Minibinder design against a Lactiplantibacillus ASCH domain-containing protein

Target sequence: MPTIKDYYLPKRPTLLFSLHPEPTQAIINGTKILEYRRRFFARPFQAFVYTTGDNGGIQLFLRCDQGLQLVPEQLALVGALLQHDAPTTTAAYFEGAKAGLALPITAFTTLPNIPLAQLRRQFENFVTPRSYVFLDQPDRQAQLDWLLTQPCESLTILDWRKRYAALATLLQK

Starting binder sequence: MFTLESLLRSPRFKYLLRRFMRQRRRLARRARRRGLRLRPSSYFDNSDYFDPSAVTYYDSNGTPYPLSEFE

Folding the sequences together gives this model.
Amino acid sequence: MPTIKDYYLPKRPTLLFSLHPEPTQAIINGTKILEYRRRFFARPFQAFVYTTGDNGGIQLFLRCDQGLQLVPEQLALVGALLQHDAPTTTAAYFEGAKAGLALPITAFTTLPNIPLAQLRRQFENFVTPRSYVFLDQPDRQAQLDWLLTQPCESLTILDWRKRYAALATLLQK
Amino acid sequence: MFTLESLLRSPRFKYLLRRFMRQRRRLARRARRRGLRLRPSSYFDNSDYFDPSAVTYYDSNGTPYPLSEFE
């Protein structure tokens, strides 16, 4: 059985950030390949994801590629075309912003949920992030080392070429 | 090479974008005529989580009108 360390890229920035249950499941089900943020780390990264809610915890590890700054209408249309988001809702969420950030998800794996209570027993100073934190800093190295030992599923590579090819055919008409 | 940037430059995408922008302006005019204002989800929340269900129009009395009513 693989561990997170088997898929860990030592030179890639490593984040911890939060998602609600619905977007977490959409990534796992393969229906969500873009994450949207008003502000976020924009260079390529890998991350553990804390899923919020009463039954939440860390259950997802993913890779994102270079973030792309888009105006709200572009972001809404890209999300609608790539993952069937409601474009009027997405555009309204970014109302008043000059731009939003599209974060392309390129790979993910799941691990057995590590609930908040367990994280706090393991690391007394564990906190859920408001936006994101870096785990690859010295003061969080013990947390990262422990997370890297966790068992996980085989890495799923998201096929962006296939998704774009389907859209390119549609877009040429 | 297929990239997100190349999608944005395609003529069909630009056409869809112009059409979407017109639709958005129509929706905004309809909401304005009803005296409705948009309250973004982040108004009450310090997190940067995307929550589309929290995006709602409100009248001057605070009555919510979901975006689905303007489809």
């Amino acid at each position: 059985m693989p561990t997170i360390k088997d898929y860990y890229l030592p030179k890639r920035p490593t984040l911890l950030f939060s998602l609600h249950p619905e977007p977490t499941q959409a990534i796992i089900n393969g229906t969500k390949i873009l994450e949207y943020r008003r502000r976020f780390f924009a260079r390529p990264f890998q991350a553990f994801v804390y899923t919020t809610g009463d039954n939440g915890g860390i259950q997802l590890f993913l890779r994102c590629d270079q973030g792309l700054q888009l105006v709200p209408e572009q972001l809404a249309l890209v999300g609608a075309l790539l993952q069937h988001d409601a474009p009027t809702t997405t555009a309204a969420y970014f109302e008043g912003a000059k731009a939003g950030l599209a974060l392309p998800i390129t790979a993910f794996t799941t691990l057995p949920n590590i609930p908040l209570a367990q994280l706090r027993r393991q690391f007394e100073n564990f906190v859920t992030p408001r936006s994101y934190v870096f785990l690859d800093q010295p003061d969080r190295q013990a947390q990262l080392d422990w997370l890297l030992t966790q068992p996980c599923e085989s890495l799923t590579i998201l096929d962006w070429r296939k998704r774009y090819a389907a859209l390119a055919t549609l877009l040429q008409k | 090479m297929f990239t997100l940037e190349s999608l944005l430059r395609s003529p069909r995408f630009k056409y869809l974008l112009r059409r979407f922008m017109r639709q958005r302006r129509r929706l905004a005019r309809r909401a304005r005529r009803r005296g409705l204002r948009l309250r973004p989800s982040s108004y009450f929340d310090n997190s940067d989580y995307f929550d589309p269900s929290a995006v709602t129009y409100y009248d001057s009395n605070g009555t919510p009108y979901p975006l689905s009513e303007f489809e």

The binder has 71 residues. Its first two helices lie against a largely nonpolar target surface that includes Leu68, Leu77, Val78, Leu81, Tyr164 and Leu171. Its second helix continues past target Glu73, and its later loops reach target His20, Tyr36 and the stretch from Thr88 to Glu95. All structures, and all judgments of whether binding rises, falls or holds, are computed rather than measured. Mutations are always in the binder.

Variant 1. With Glu5 to Tyr and Val55 to Ile, predicted binding deteriorates relative to the starting design. Tyr5 rests on target Leu68, as the glutamate does. Ile55 keeps the valine's contacts with target Ala92 and Tyr93 and adds Thr89. These contacts do not explain the decline, and neither mutation is kept.

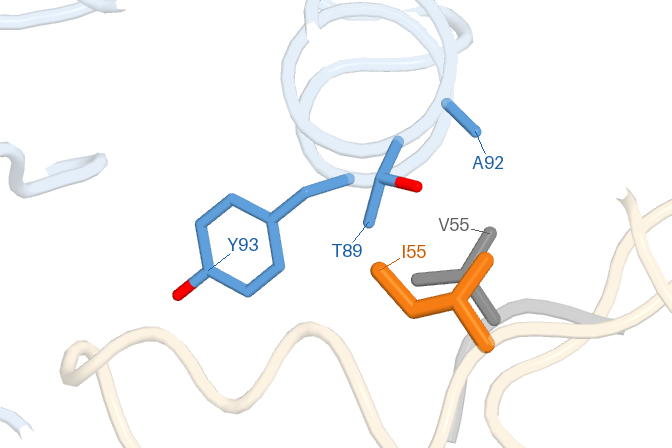
Val55 to Ile beside target Thr89, Ala92 and Tyr93, with the old side chain gray, the new one orange and target residues blue. Throughout, dashed lines are the polar contacts of just the one model drawn; the description keeps to bonds found in a majority of the models.

Variant 2. Asn46 to Phe and Phe50 to Trp leave a weaker predicted binder, with no reliable placement on the target. In the starting design, Asn46 only grazes target Arg130, while Phe50 sits against target Tyr36, Thr90 and Tyr93. Tryptophan may be too large for that space, though either mutation could be responsible. Both are dropped.

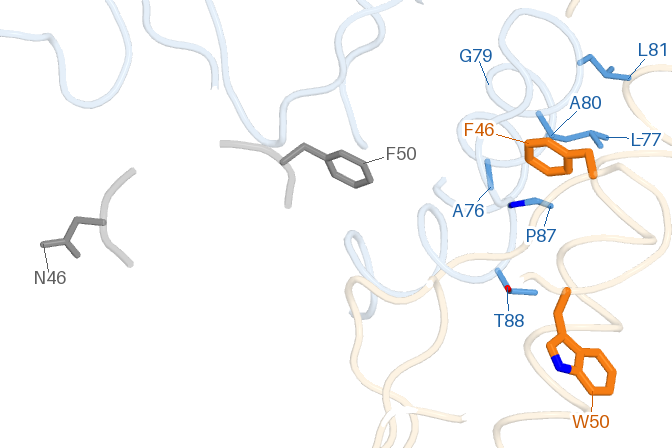
Asn46 to Phe and Phe50 to Trp, overlaid on the earlier pose, with target Leu77, Leu81, Pro87 and Thr88.

Variant 3. Carrying Leu17 to Glu and Pro40 to Arg, the binder is predicted to associate more readily than the starting design. Leu17 contacts target Glu73, Gln74 and Leu77, whereas Glu17 retains only the polar Gln74. Pro40 hardly reaches target Arg38, while the longer Arg40 packs against target Tyr93, despite bringing its positive charge near Arg38. Binder Phe13 also gains target Gln74. The added packing may outweigh the lost contacts, but the two mutations cannot be separated. Both carry forward in the best design so far.

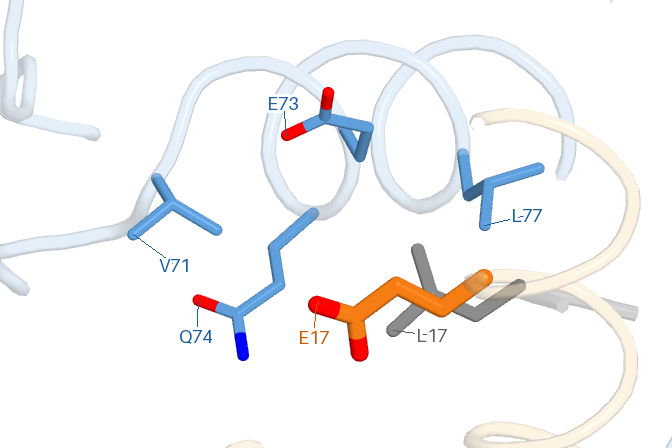
Leu17 to Glu beside target Glu73, Gln74 and Leu77.

Variant 4. For Leu4 to Gly, Leu7 to Phe, Phe13 to Leu and Leu16 to Phe, the computed call is strongly unfavorable, and no dependable complex emerges. Before mutation, Leu4 covers target Leu68, Val78 and Tyr164, and Leu7 meets target Tyr164, Leu167 and Ala168. Phe13 spans target Gln74, Leu77, Val78, Leu81 and Leu171, while Leu16 is peripheral. Removing one side chain and shrinking another plausibly hollows out this nonpolar interface, and glycine also tends to destabilize helices. The set is discarded.

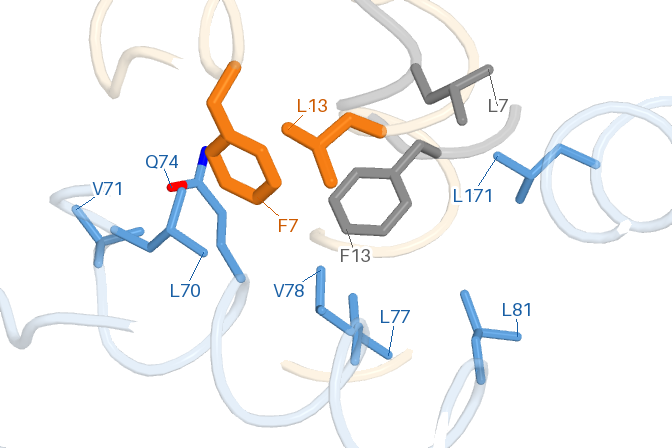
Leu7 to Phe and Phe13 to Leu, overlaid on the earlier pose, with target Leu77, Val78, Leu81 and Leu171.

Variant 5. Modelled with Glu17 to Trp and Phe50 to Tyr, the binder appears much weaker, and its position is uncertain. Tryptophan puts a large ring where Glu17 meets target Gln74. Tyrosine adds a hydroxyl to a ring lying among target Tyr36, Thr90, Tyr93 and Phe94. Together with variant 2, this suggests little spare room around binder position 50, although neither variant changes it alone. Both mutations are dropped.

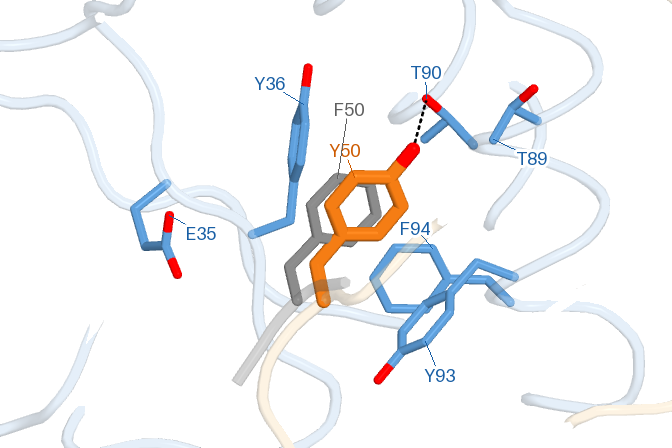
Phe50 to Tyr among target Tyr36, Thr90, Tyr93 and Phe94.

Variant 6. With Phe2 to Trp, Leu16 to Phe, Arg40 to His and Glu71 to Val, predicted binding falls below the best design so far. Trp2 makes fuller contact with target Tyr164, as does Phe16 with target Leu77 and Leu171. His40 trades packing on target Tyr93 for hydrogen bonds to its backbone and to target Arg38. Val71 still touches target Thr88 but cannot make the glutamate's hydrogen bond. The lost interactions may matter more than the new ones, and nothing is kept. Since the complex survives here, Phe16 alone is unlikely to explain variant 4.

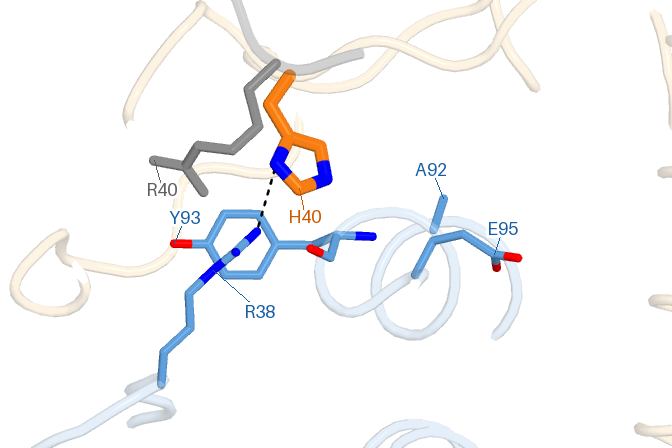
Arg40 to His beside target Arg38, Tyr93 and Glu95.

Variant 7. Phe2 to Ala and Asp51 to Tyr leave an about equally good predicted binder. Position 2 only brushes target Tyr164 with either side chain, so the ring probably contributes little in this design. Tyr51 keeps the aspartate's contact with target His20 and adds a hydrogen bond to it, without a net gain for the pair. The best design so far is unchanged.

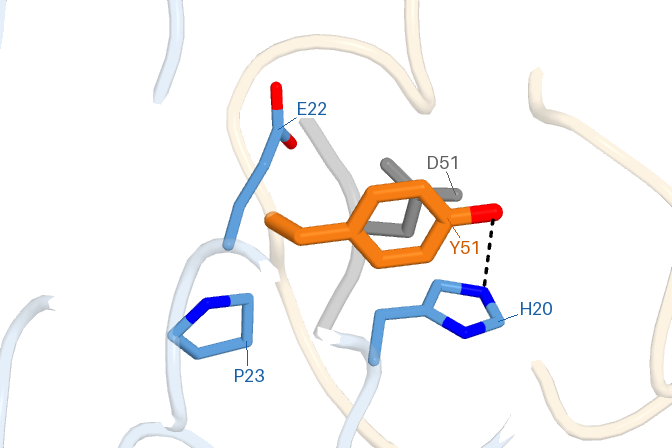
Asp51 to Tyr beside target His20, Glu22 and Pro23.

Variant 8. Carrying Phe13 to Met and Leu38 to Tyr, the binder is expected to associate far less readily, and it finds no convincing pose. Methionine is nonpolar but lacks the broad, rigid face that Phe13 presents to target Leu77, Val78 and Leu81. Tyrosine may also crowd the spot where binder Leu38 meets target Ala92 and Glu95. Neither is retained.

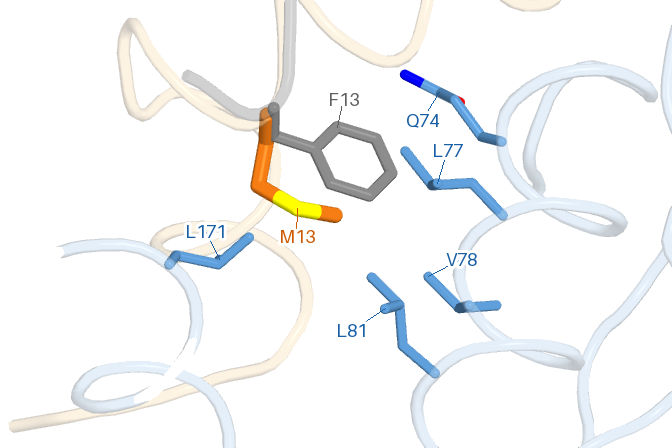
Phe13 to Met among target Leu77, Val78, Leu81 and Leu171.

Variant 9. For Leu7 to Val and Arg24 to Phe, the computed call is favorable. The smaller Val7 keeps target Leu167 but lets go of Tyr164 and Ala168. Arg24 forms salt bridges with target Glu73 and Glu95, while Phe24 gives these up and lies across target Thr88, Ala91, Ala92 and Glu95. Exposed salt bridges compete with water, so covering the small alanines with a ring may be worth more. The pair carries forward in the best design so far.

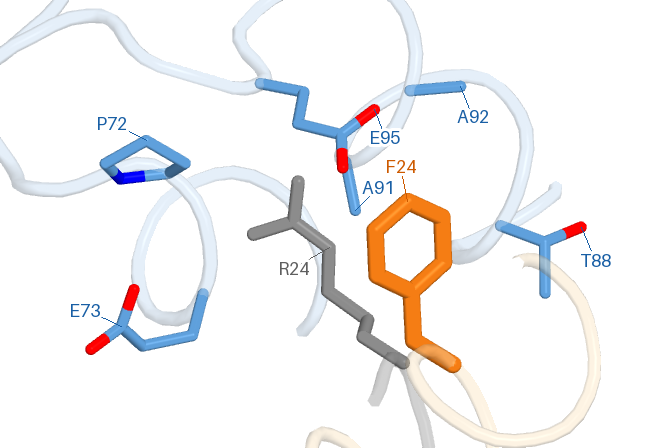
Arg24 to Phe beside target Glu73, Thr88, Ala91, Ala92 and Glu95.

Variant 10. Modelled with Asn46 to Val and Val55 to Pro, the binder looks much weaker and cannot be placed reliably. As in variant 2, a nonpolar side chain replaces Asn46 near the charged target Arg130. Proline restricts the backbone and could distort the loop that holds Val55 against target Thr89 and Tyr93. Both are dropped.

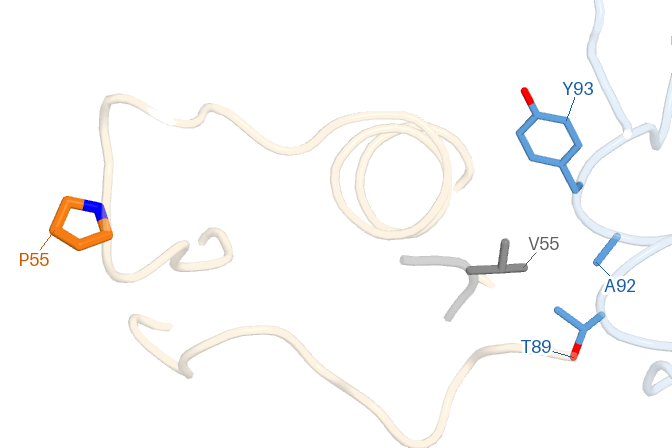
Val55 to Pro, overlaid on the earlier pose, with target Thr89, Ala92 and Tyr93.

Variant 11. With Leu4 to Ile, Met21 to Lys, Asn46 to Asp and Tyr49 to Glu, predicted binding improves. Asp46 turns a glancing contact with target Arg130 into a salt bridge. Lys21 touches target Glu73 as the methionine does, now with a complementary charge. Glu49 preserves the tyrosine's packing on target Leu19 and His20 and its hydrogen bond to the His20 backbone, but loses a backbone hydrogen bond to target Tyr93. Ile4 holds target Leu68 and Tyr164 while releasing Leu70 and Val78. Better charge matching is a plausible cause, though no mutation is isolated. All four join the best design so far.

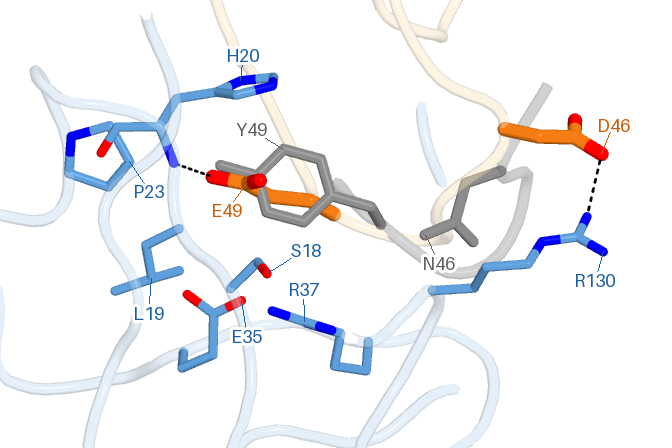
Tyr49 to Glu and Asn46 to Asp, with target Leu19, His20, Arg37 and Arg130.

Variant 12. Val7 to Leu and Phe24 to Arg leave a weaker predicted binder. Leu7 adds target Leu171 to its Leu167 contact, while binder Phe13 loses Leu171. Arg24 restores the salt bridges to target Glu73 and Glu95 but leaves Thr88 and Ala92. This reversal of variant 9 supports Val7 and Phe24 as a pair, without showing which matters more, and both stay.

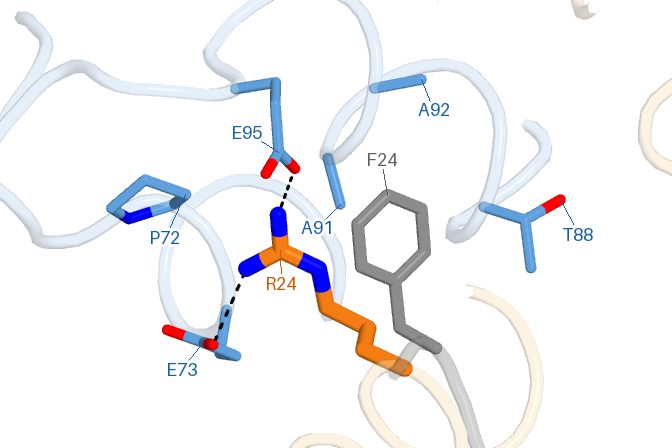
Phe24 to Arg beside target Glu73, Thr88, Ala91, Ala92 and Glu95.

Variant 13. Carrying Ile4 to Leu, Glu17 to Ser, Phe20 to Leu and Glu49 to Tyr, the binder is predicted to associate far less readily, with no trustworthy pose. Leu4 and Tyr49 both occur in earlier well-placed designs, so suspicion falls on the other two. Serine may be too short to reach target Gln74. Leucine probably cannot match the spread of binder Phe20 over target Glu73, Ala76, Pro87, Thr88 and Ala91. The set is discarded.

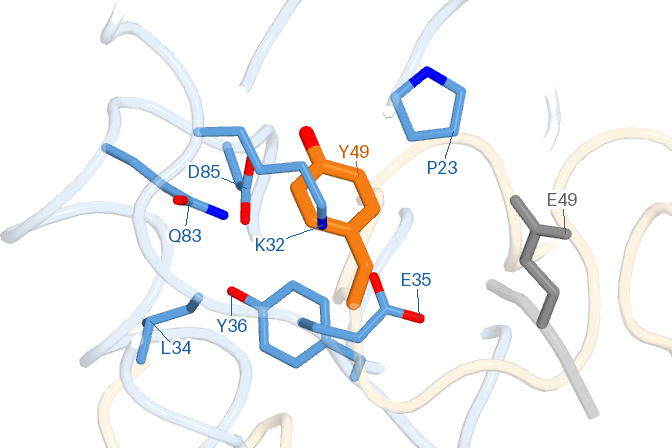
Glu49 to Tyr, overlaid on the earlier pose, with target Pro23, Leu34, Glu35 and Tyr36.

Variant 14. For Phe13 to Pro, Leu38 to Phe, Asp51 to Ser and Glu71 to Ile, the computed call is strongly unfavorable, and the binding mode is unresolved. Proline removes the ring at position 13 and is likely to disrupt the second helix. Phe38 adds bulk near target Ala92, and isoleucine cannot reproduce the hydrogen bond from Glu71 to target Thr88. Asp51 has no consistent target contact to lose. None is kept.

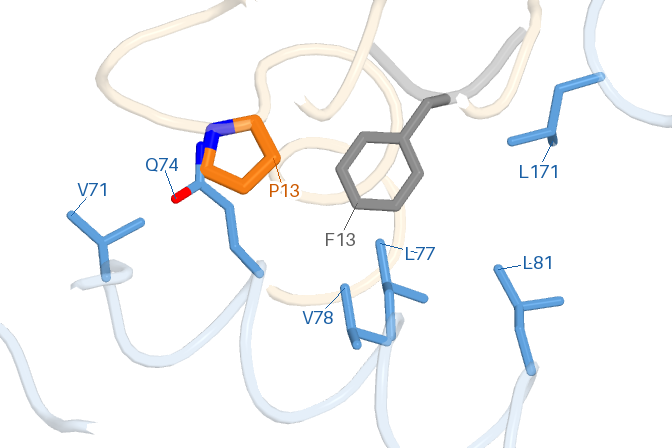
Phe13 to Pro, overlaid on the earlier pose, with target Leu77, Val78, Leu81 and Leu171.

Variant 15. Modelled with Phe20 to Lys, Leu38 to Trp, Asp45 to His and Glu71 to Ser, the binder appears much weaker and lacks a credible pose. Lysine puts a flexible, charged chain where a ring covers target Ala76, Pro87 and Ala91. Position 38 again grows and position 71 shortens, while Asp45 only skims target His20 to begin with. Losing Phe20 is a likely contributor, but all four change together, and all are dropped.

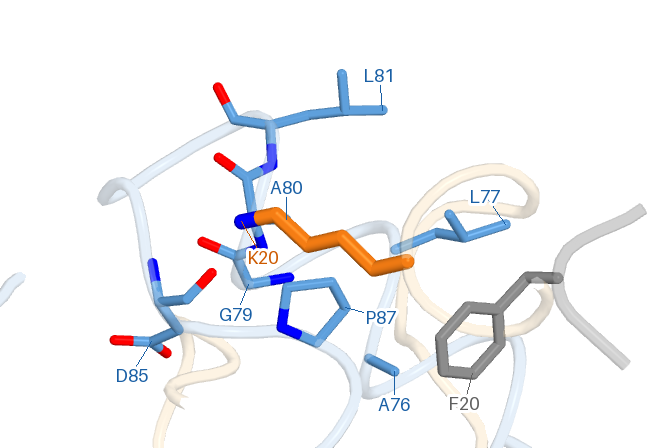
Phe20 to Lys, overlaid on the earlier pose, with target Ala76, Leu77, Leu81 and Pro87.

The best design overall is variant 11, which also carries the mutations of variants 3 and 9. It is predicted to bind far better than the starting design, and its interface is modelled with confidence.

Final binder sequence: MFTIESVLRSPRFKYLERRFKRQFRRLARRARRRGLRLRRSSYFDDSDEFDPSAVTYYDSNGTPYPLSEFE

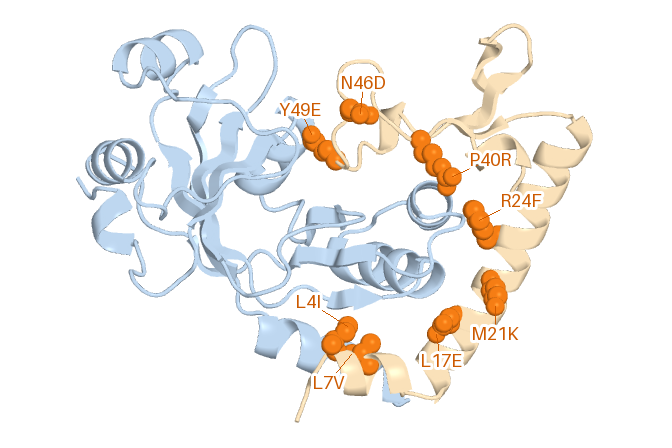
The final complex, with the target pale blue, the binder pale orange and side chains that differ from the start as orange spheres.

The predictions favor a binder built around phenylalanines, though every inference rests on combined mutations. Binder Phe13 covers target Leu77, Val78, Leu81 and Leu171, Phe20 covers Ala76, Pro87 and Ala91, and Phe50 fits among Tyr36, Thr90 and Tyr93. Every variant replacing one of these fares worse. Binder Phe24 over target Ala91 and Ala92, paired with Val7, is preferred to arginine paired with leucine. Medium-sized nonpolar side chains suit binder positions 4, 38 and 55.

Around that core, the predictions favor binder Asp46 opposite target Arg130, Lys21 by target Glu73, Glu17 by target Gln74, Arg40 on target Tyr93, Glu49 at target His20 and Glu71 hydrogen bonded to target Thr88. They argue against aromatics at binder position 38, larger rings at 50, nonpolar residues at 46, glycine at 4 and proline at 13 or 55. Extra contacts alone do not reliably improve predicted binding.